User: The target is a glutathione S-transferase from Mesangiospermae.

Target sequence: MGDDEEVKVFGMWASPYGRRVELALKLKGIPYEYIEEDLSNKSALLIKHNPVHQKIPVLVHNGKSIPESLVILEYIDETWRNNPILLSQDPYDRAMARFWAKFIDEKILSTTRKVSFTTGKEQEHAIEEVTEQLKLLENEVKGKA

Starting minibinder: NKEGKEFKSVDLYLYFILEEAIYQLKKRLENADDLSEKQMEKLKKVYKLFEKVYDEIAEKYLKNYKQ

A model of the two together, with the target as the first chain:
């Protein structure tokens, strides 16, 4: 309750990872200050709050810095327990949510880059691959209510 | 939670994550002068599938969570 007095998000407008954090805060109704970073000229504040990776996004909550978008989402969900709940408390459901998040980040986004930047047989294989990856994801989405 | 109709975390993650892929594919389609017609057709098919899955997630999210 009192832990939400200062909430800042270091991000970049084109980053899907920063947008995840902003959307989560908005869904929870948590006001925050957004700080846009130029990734070619990172600010001293960004480096202070994430000295290990020096990457966005970083959530700063009452002076405490949390990096990594998926780590931040779990922090938000655990700190502000109001609806909507982002991650189920059921251990299996949490594990599967983390699995699909990794699948999207490591497979779908990677394969989508191949579709965009390759040609010939390599591109054709990437298109088939991402099509199947999306169908797997669609089945997961449709398979729950 | 007896009603069990809360949005599953997997669905919400999918919404967050897919938005960027759709944006990047859309930007690629808008700036595709370097692509052949075959490459464009294939890219459009993938983009449409992304949109379909994204819309399915968005529909469930907006309907089920009603803020």
């Amino acid at each position: 309750m009192g832990d939400d007095e200062e909430v800042k998000v270091f991000g970049m407008w084109a980053s899907p990872y920063g947008r995840r954090v902003e959307l989560a805060l908005k869904l929870k109704g948590i006001p925050y200050e957004y700080i846009e970073e130029d990734l070619s000229n990172k600010s001293a504040l960004l480096i202070k709050h994430n000295p290990v990776h020096q990457k966005i996004p970083v959530l700063v909550h009452n002076g405490k810095s949390i990096p990594e978008s998926l780590v931040i989402l779990e922090y938000i969900d655990e700190t502000w327990r109001n609806n909507p709940i982002l991650l189920s408390q059921d251990p299996y459901d949490r594990a599967m949510a983390r699995f699909w998040a990794k699948f999207i980040d490591e497979k779908i986004l990677s394969t989508t880059r191949k579709v965009s930047f390759t040609t010939g047989k390599e591109q054709e294989h990437a298109i088939e691959e991402v099509t199947e990856q999306l169908k797997l994801l669609e089945n997961e989405v449709k398979g729950k209510a | 939670n007896k009603e069990g109709k809360e949005f599953k975390s997997v669905d919400l993650y999918l919404y967050f994550i897919l938005e960027e892929a759709i944006y990047q594919l859309k930007k690629r389609l808008e700036n595709a002068d370097d692509l052949s017609e075959k490459q464009m057709e294939k890219l459009k098919k993938v983009y449409k599938l992304f949109e379909k899955v994204y819309d399915e997630i968005a529909e469930k999210y907006l309907k089920n969570y009603k803020q």

Advisor: All structures and binding outcomes here are computed, and none has been checked by experiment.

User: What happens if the binder changes Ala21 to Lys, Arg28 to Lys, Lys42 to Leu and Glu56 to Asp?

Advisor: Predicted affinity decreases. Neither the starting design nor this variant has a reliable placement on the target, so contacts cannot explain the drop. The start remains the best design so far.

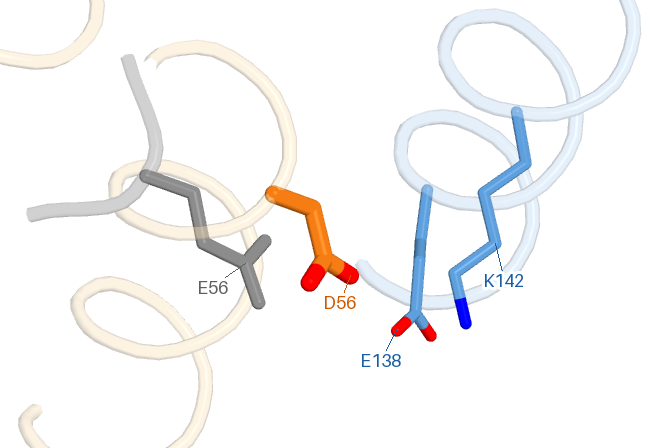
Binder Glu56 to Asp with target Glu138 and Lys142, showing the old side chain in gray, the new one in orange and target residues in blue. Only one of the repeated predictions is pictured each time, with dashes for its possible hydrogen bonds; the text counts only contacts that most of the models share.

User: What about Phe16 to Leu, Glu20 to Lys, Gln39 to Phe and Glu56 to Gln?

Advisor: Predicted affinity is about the same. Two negative charges go and a positive one arrives, yet the binder's position stays uncertain. The changes are not kept.

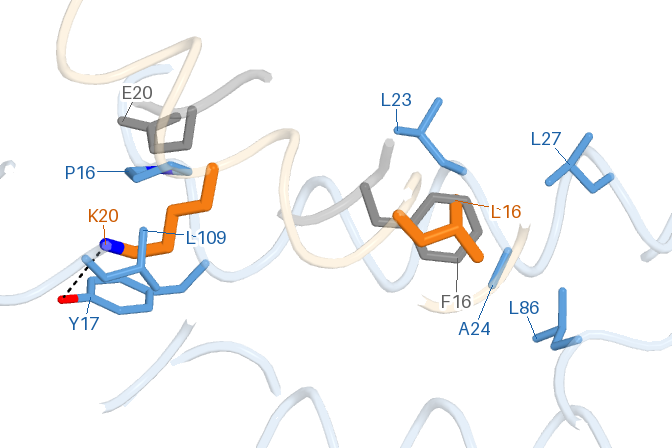
Binder Phe16 to Leu and Glu20 to Lys, with target Pro16, Leu23, Leu27 and Leu109.

User: And Ile17 to Val, Leu25 to Met and Leu49 to Trp?

Advisor: These are predicted to be harmless, though no help either. They swap one hydrophobic side chain for another along both binder helices without yielding a dependable pose, so the start stays.

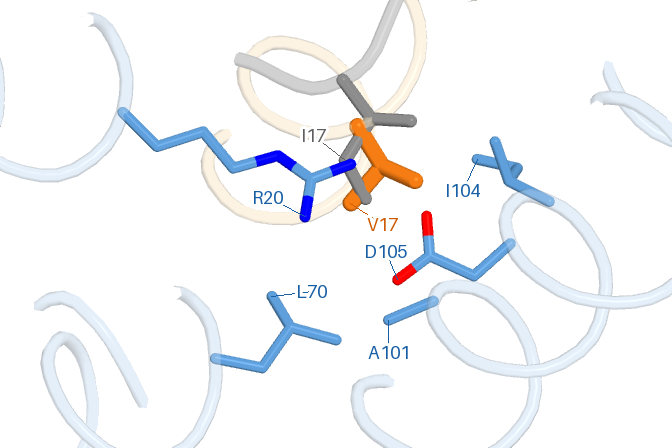
Binder Ile17 to Val, with target Arg20, Leu70 and Ile104.

User: How do Ile17 to Asn, Glu19 to Asp, Tyr65 to Leu and Gln67 to Ile fare?

Advisor: The modelled interface is essentially unchanged. Binder position 17 turns polar, but with the placement still unresolved, this says little about what belongs there. Nothing carries forward.

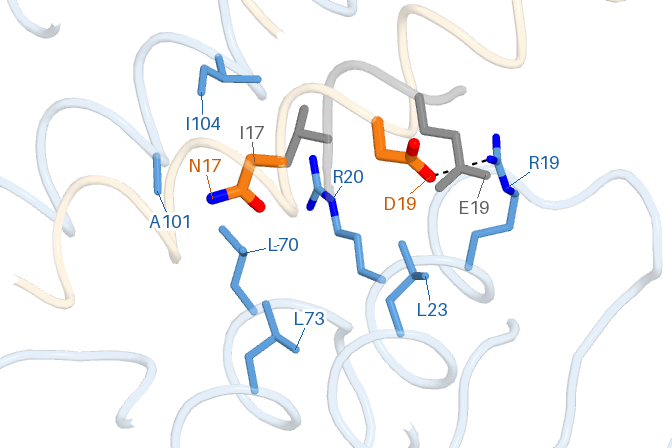
Binder Ile17 to Asn and Glu19 to Asp, with target Arg19, Arg20 and Ile104.

User: What do Ile17 to Tyr, Lys52 to Tyr and Tyr65 to Trp do?

Advisor: There is no clear predicted gain or loss. Large aromatic rings offer more surface to bury, but these do not settle the binder into a trustworthy position, and they are dropped.

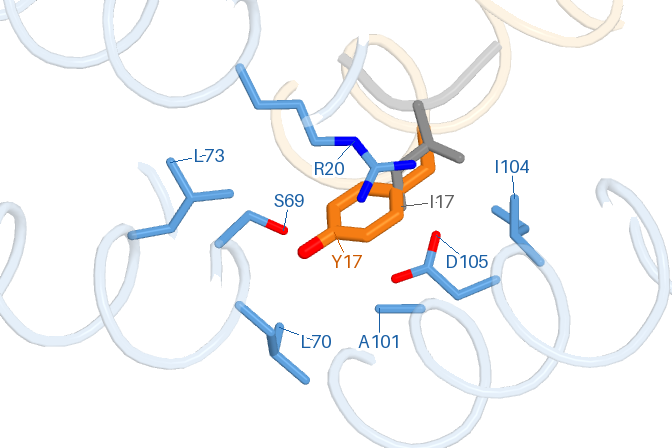
Binder Ile17 to Tyr, with target Arg20, Leu70, Ile104 and Asp105.

User: Suppose Leu14 changes to Val and Glu56 to Tyr?

Advisor: Predicted affinity holds roughly level. A defined pose does appear, with binder Val14 against target Ile104 and Leu137, and binder Tyr56 against target Val141 and Lys142. These plausible contacts bring no clear advantage, so the start is still the best design so far.

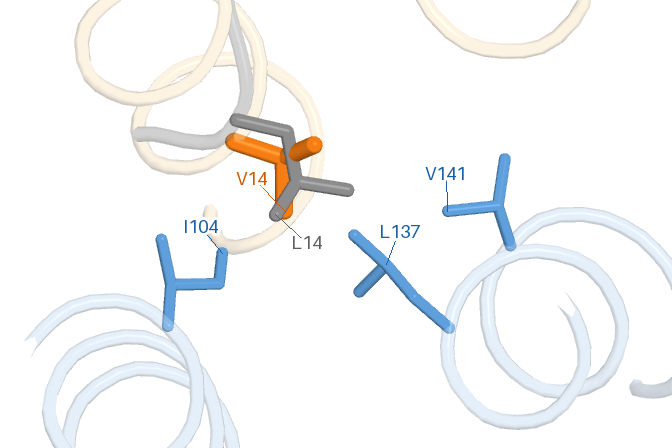
Binder Leu14 to Val, with target Ile104, Leu137 and Val141.

User: What about Phe16 to Glu with Tyr65 to Asp?

Advisor: Predicted affinity increases greatly. Where the start had no reliable pose, Glu16 on the binder's first helix now rests against target Pro16 and Arg19 and forms a salt bridge with that arginine. Binder Asp65, on the second helix, makes no lasting contact.

The charge pair may help position the helix, or removing a bulky hydrophobe may be what matters, and a contribution from binder Asp65 cannot be excluded. Both changes carry forward in the best design so far.

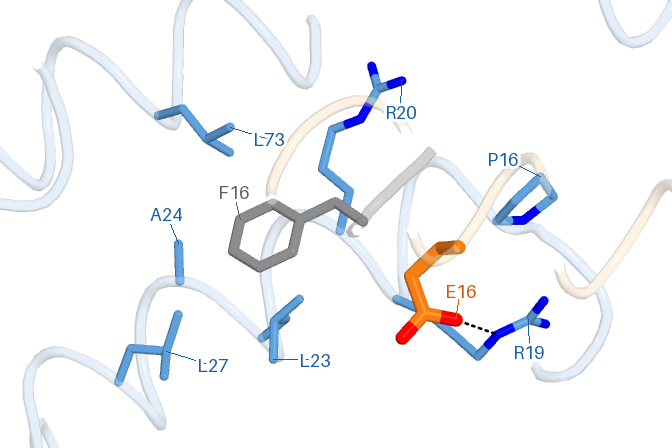
Binder Phe16 to Glu, with target Pro16, Arg19, Arg20 and Leu23.

User: From there, what do Leu14 to Phe, Ile17 to Phe, Leu43 to Met and Lys52 to Asn do?

Advisor: The modelled interface deteriorates sharply. Binder Phe14 keeps the leucine's contacts with target Ile104 and Leu137 and adds Trp100 and Val141, while binder Met43 sits more firmly on target Val115. However, binder Phe17 loses target Pro16 and Tyr17, which the isoleucine reached, and binder Asn52 gives up the lysine's salt bridge to target Glu138.

The rings may be too bulky for the first helix to seat properly, and the lost charge pair may add to the cost. None of the changes is kept.

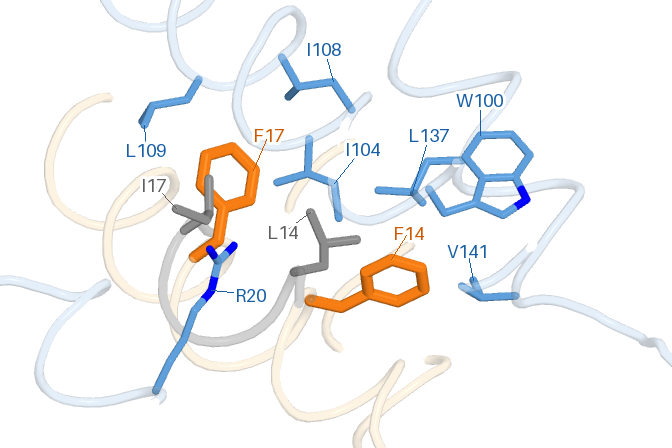
Binder Ile17 to Phe and Leu14 to Phe, with target Trp100, Ile104, Ile108, Leu109 and Leu137.

User: And Gly4 to Ser with Tyr23 to Asp?

Advisor: That is a large predicted loss. Binder Gly4, in the opening loop, only grazes target Lys142, and the serine has no steady partner. Binder position 23 has none before or after. Elsewhere, binder Phe7 loses target Leu27, and binder Leu12 loses target Ala24 and Leu73.

Local contacts do not explain this. Glycine allows unusual backbone angles, so replacing it might disturb the loop, but that is conjecture. The pair is discarded.

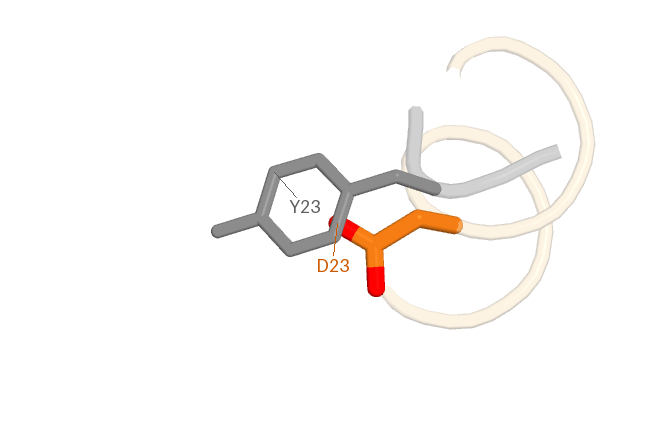
Binder Tyr23 to Asp, with no target residue close enough to be drawn.

User: How about Glu16 to Leu, Glu20 to Gln, Lys42 to Glu and Leu49 to Arg?

Advisor: Predicted affinity is much lower. The pose shifts, and binder Leu16 leaves target Pro16 and Arg19 for a hydrophobic patch of Leu23, Ala24, Leu27 and Leu86. Binder Leu12 and Phe7 lose contacts with that same patch, which suggests that the new leucine competes with them.

Binder Gln20 gains a hydrogen bond to target Arg20, and binder position 42 stays on target Ile127. Binder Arg49 pairs with target Glu138 but also approaches the like-charged Lys135. The best design so far stands.

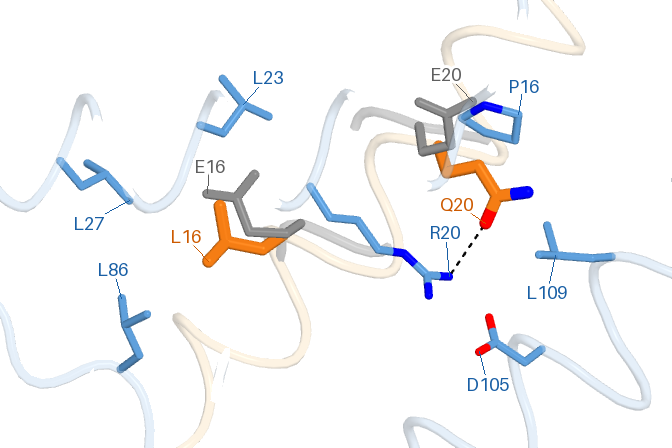
Binder Glu16 to Leu and Glu20 to Gln, with the old binder laid onto the new pose and target Pro16, Arg20, Leu23, Leu27 and Leu86 drawn.

User: What follows from Tyr15 to Trp, Glu16 to Ile and Leu18 to Val?

Advisor: Predicted affinity decreases steeply. Binder Trp15 lies on target Leu23 as the tyrosine did, and binder position 18 makes only glancing contact either way. Binder Ile16 gives up the salt bridge and moves onto target Arg20, Leu23, Leu27, Leu73 and Leu86.

The pose shifts again, and again binder Leu12 loses target Leu23 and binder Phe7 loses target Leu27. The repetition suggests that a sizeable hydrophobe at binder position 16 pulls the helix out of register, although neither variant isolates it. These changes are dropped.

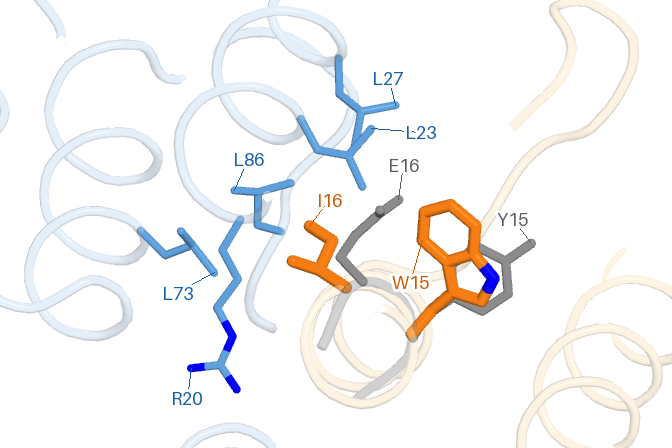
Binder Glu16 to Ile and Tyr15 to Trp, with the old binder laid onto the new pose and target Arg20, Leu23, Leu27, Leu73 and Leu86 drawn.

User: What about Leu43 to Tyr, Val53 to Tyr and Ile57 to Met?

Advisor: These are predicted to be very harmful. Beforehand, on the binder's second helix, Leu43 brushes target Val115 and Ile127, Val53 sits against target Glu138, and Ile57 against target Val141. Afterwards no reliable pose remains. The larger or longer side chains may keep this helix from lying close to the target. They are not kept.

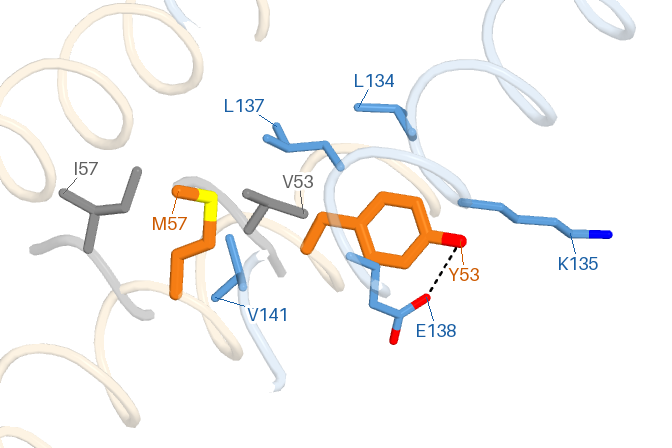
Binder Val53 to Tyr and Ile57 to Met, with target Leu134, Glu138 and Val141.

User: And Ile17 to Met with Leu43 to Ala?

Advisor: Predicted affinity is lower. Binder Met17 retains target Pro16, Tyr17, Ile104 and Leu109, but trades Ile108 for Arg20. Binder Ala43 only skims target Ile127, where the leucine also had little contact. Nearby, binder Glu20 loses target Leu109.

Branched isoleucine may fill this hydrophobic site better than flexible methionine, though the alanine could share the blame. Both original residues stay.

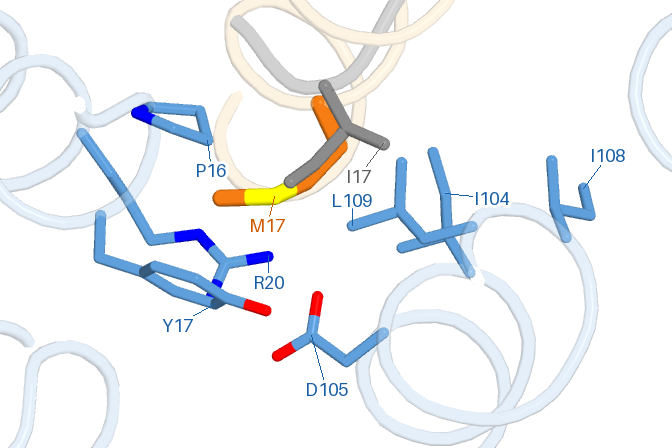
Binder Ile17 to Met, with target Pro16, Tyr17, Arg20, Ile104, Ile108 and Leu109.

User: What do Leu12 to Val, Glu19 to Gln, Ala21 to Val and Ile57 to Asn do?

Advisor: The modelled interface deteriorates badly. Binder Leu12 nestles among target Leu23, Ala24, Leu73 and Leu86, whereas the shorter valine touches only Leu27. Binder Gln19 loses the salt bridge to target Arg19, and polar binder Asn57 lets go of target Val141. Binder Val21 adds target Leu109 to the alanine's contact with Thr112.

Weakening hydrophobic anchors on both helices is a likely cause, but the effects cannot be separated. The variant is set aside.

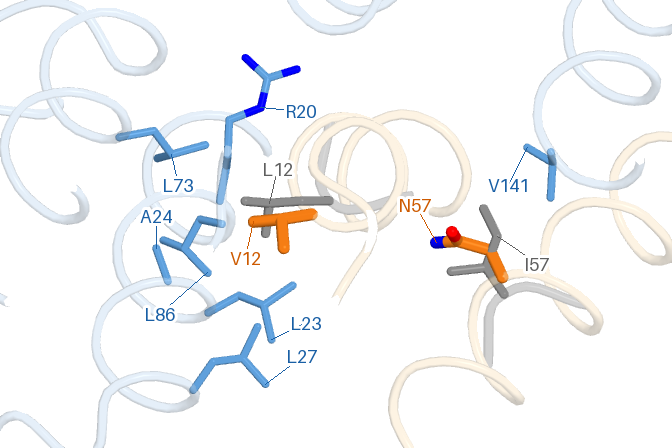
Binder Leu12 to Val and Ile57 to Asn, with target Leu23, Ala24, Leu27, Leu73, Leu86 and Val141.

User: How do Glu6 to Lys, Tyr23 to Asp and Glu41 to Lys fare?

Advisor: They give a predicted gain. None of these binder positions touches the target steadily, before or after. Elsewhere, binder Glu56 comes against target Glu138 and binder Tyr13 loses target Leu87, which hardly explains the result. The added positive charge might suit the target's many glutamates.

Binder Asp23 is tolerated here, which points toward Gly4 to Ser in the earlier loss without proving it. All three changes join the best design so far.

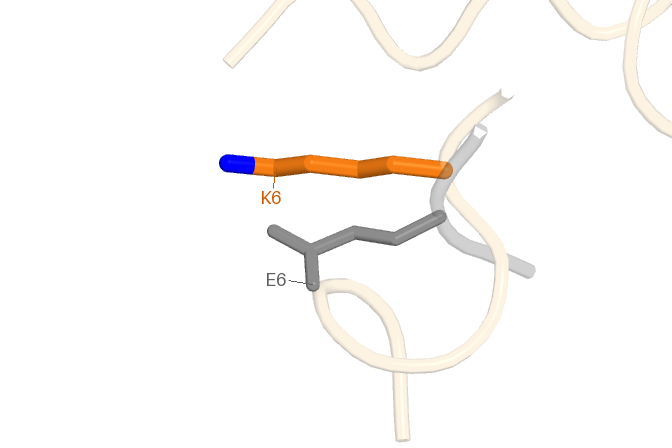
Binder Glu6 to Lys, with no target residue near enough to be shown.

User: What about Val10 to Tyr and Gln39 to Asn?

Advisor: Predicted affinity decreases. Binder Val10 sits against target Glu140, while the tyrosine lies on target Ala97 instead. Binder Lys8 also loses its hydrogen bond to the backbone of target Glu140, and binder Ile17 slips off target Ile108.

Binder Asn39 hydrogen bonds to target Gln123 and the backbone of Gly120, and rests on Glu124, where the glutamine only grazed Gly120. The bulky tyrosine therefore seems the likelier cause. The pair is not kept.

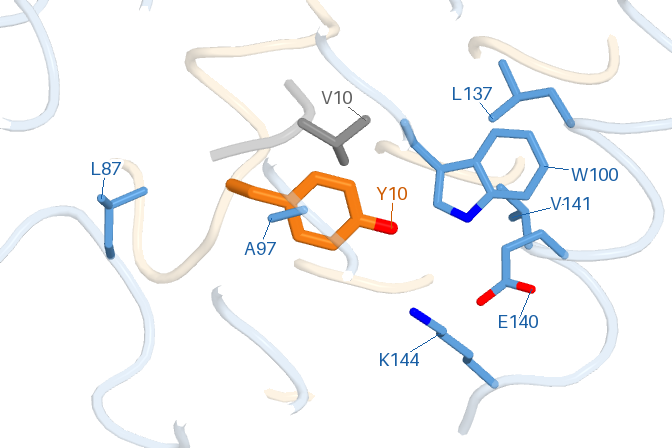
Binder Val10 to Tyr, with target Ala97, Trp100 and Glu140.

User: And Glu16 to Pro, Glu19 to Phe, Gln39 to Asn and Tyr61 to Met?

Advisor: The modelled interface improves. Binder Pro16 gives up the glutamate's salt bridge but stays against target Pro16 and Arg19 and adds Arg20. That salt bridge thus appears dispensable, and compact proline may work because it leaves the neighbouring hydrophobic patch to binder Leu12.

Binder Phe19 lies against target Arg19, which the glutamate by now only brushed, and aromatic rings generally pair well with arginine. Binder Asn39 makes the same hydrogen bonds as in the previous variant, and binder Met61 contacts target Leu23 where the tyrosine met Leu27. No single change can take the credit, and all four are kept.

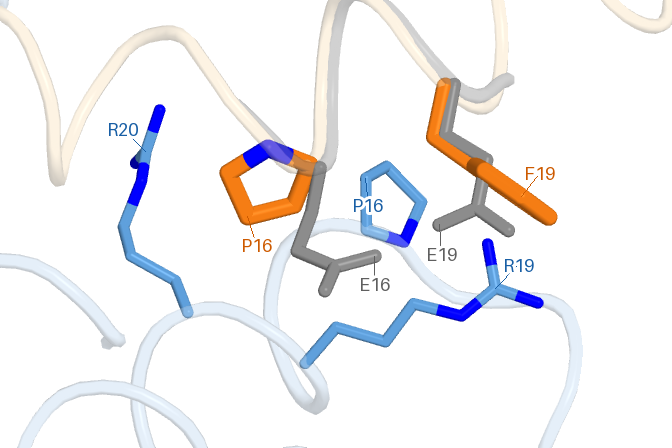
Binder Glu16 to Pro and Glu19 to Phe, with target Pro16, Arg19 and Arg20.

User: Which design is best overall, and what does this target want from a binder?

Advisor: That last variant is best, with a confidently modelled interface and far higher predicted affinity than the start. Its sequence is: NKEGKKFKSVDLYLYPILFEAIDQLKKRLENADDLSEKNMKKLKKVYKLFEKVYDEIAEKMLKNDKQ

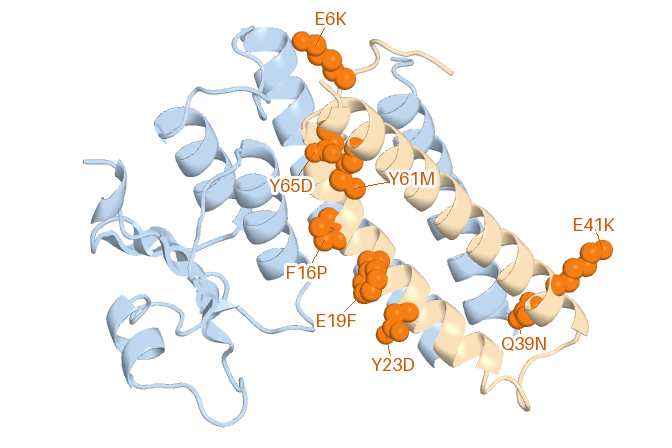
The whole final complex, with the target in pale blue, the binder in pale orange and side chains that differ from the start as orange spheres.

The predictions favor two helices with closely fitted hydrophobic side chains. On the first, binder Leu12 fills the patch around target Leu23 and Leu73, and binder Tyr13 lies against target Leu70, Ala97 and Ala101. Binder Leu14 and Ile17 cover the surface around target Ile104. On the second, binder Val46, Leu49, Phe50, Val53 and Ile57 follow the target helix from Ile127 to Val141.

Around this core, the favored design has proline at binder position 16 and an aromatic ring at 19, both against target Arg19. Binder Arg28 and Asn39 hydrogen bond around the target's Thr118 to Gly120 loop, and binder Lys38, Lys42 and Lys52 pair with target glutamates.

Since the changes came in groups, the cautions are inferences. The predictions favor keeping binder Gly4 and avoiding a large hydrophobe at binder position 16, aromatic bulk at 10, 14, 17 or 53, a shorter side chain at 12, and a polar one at 57.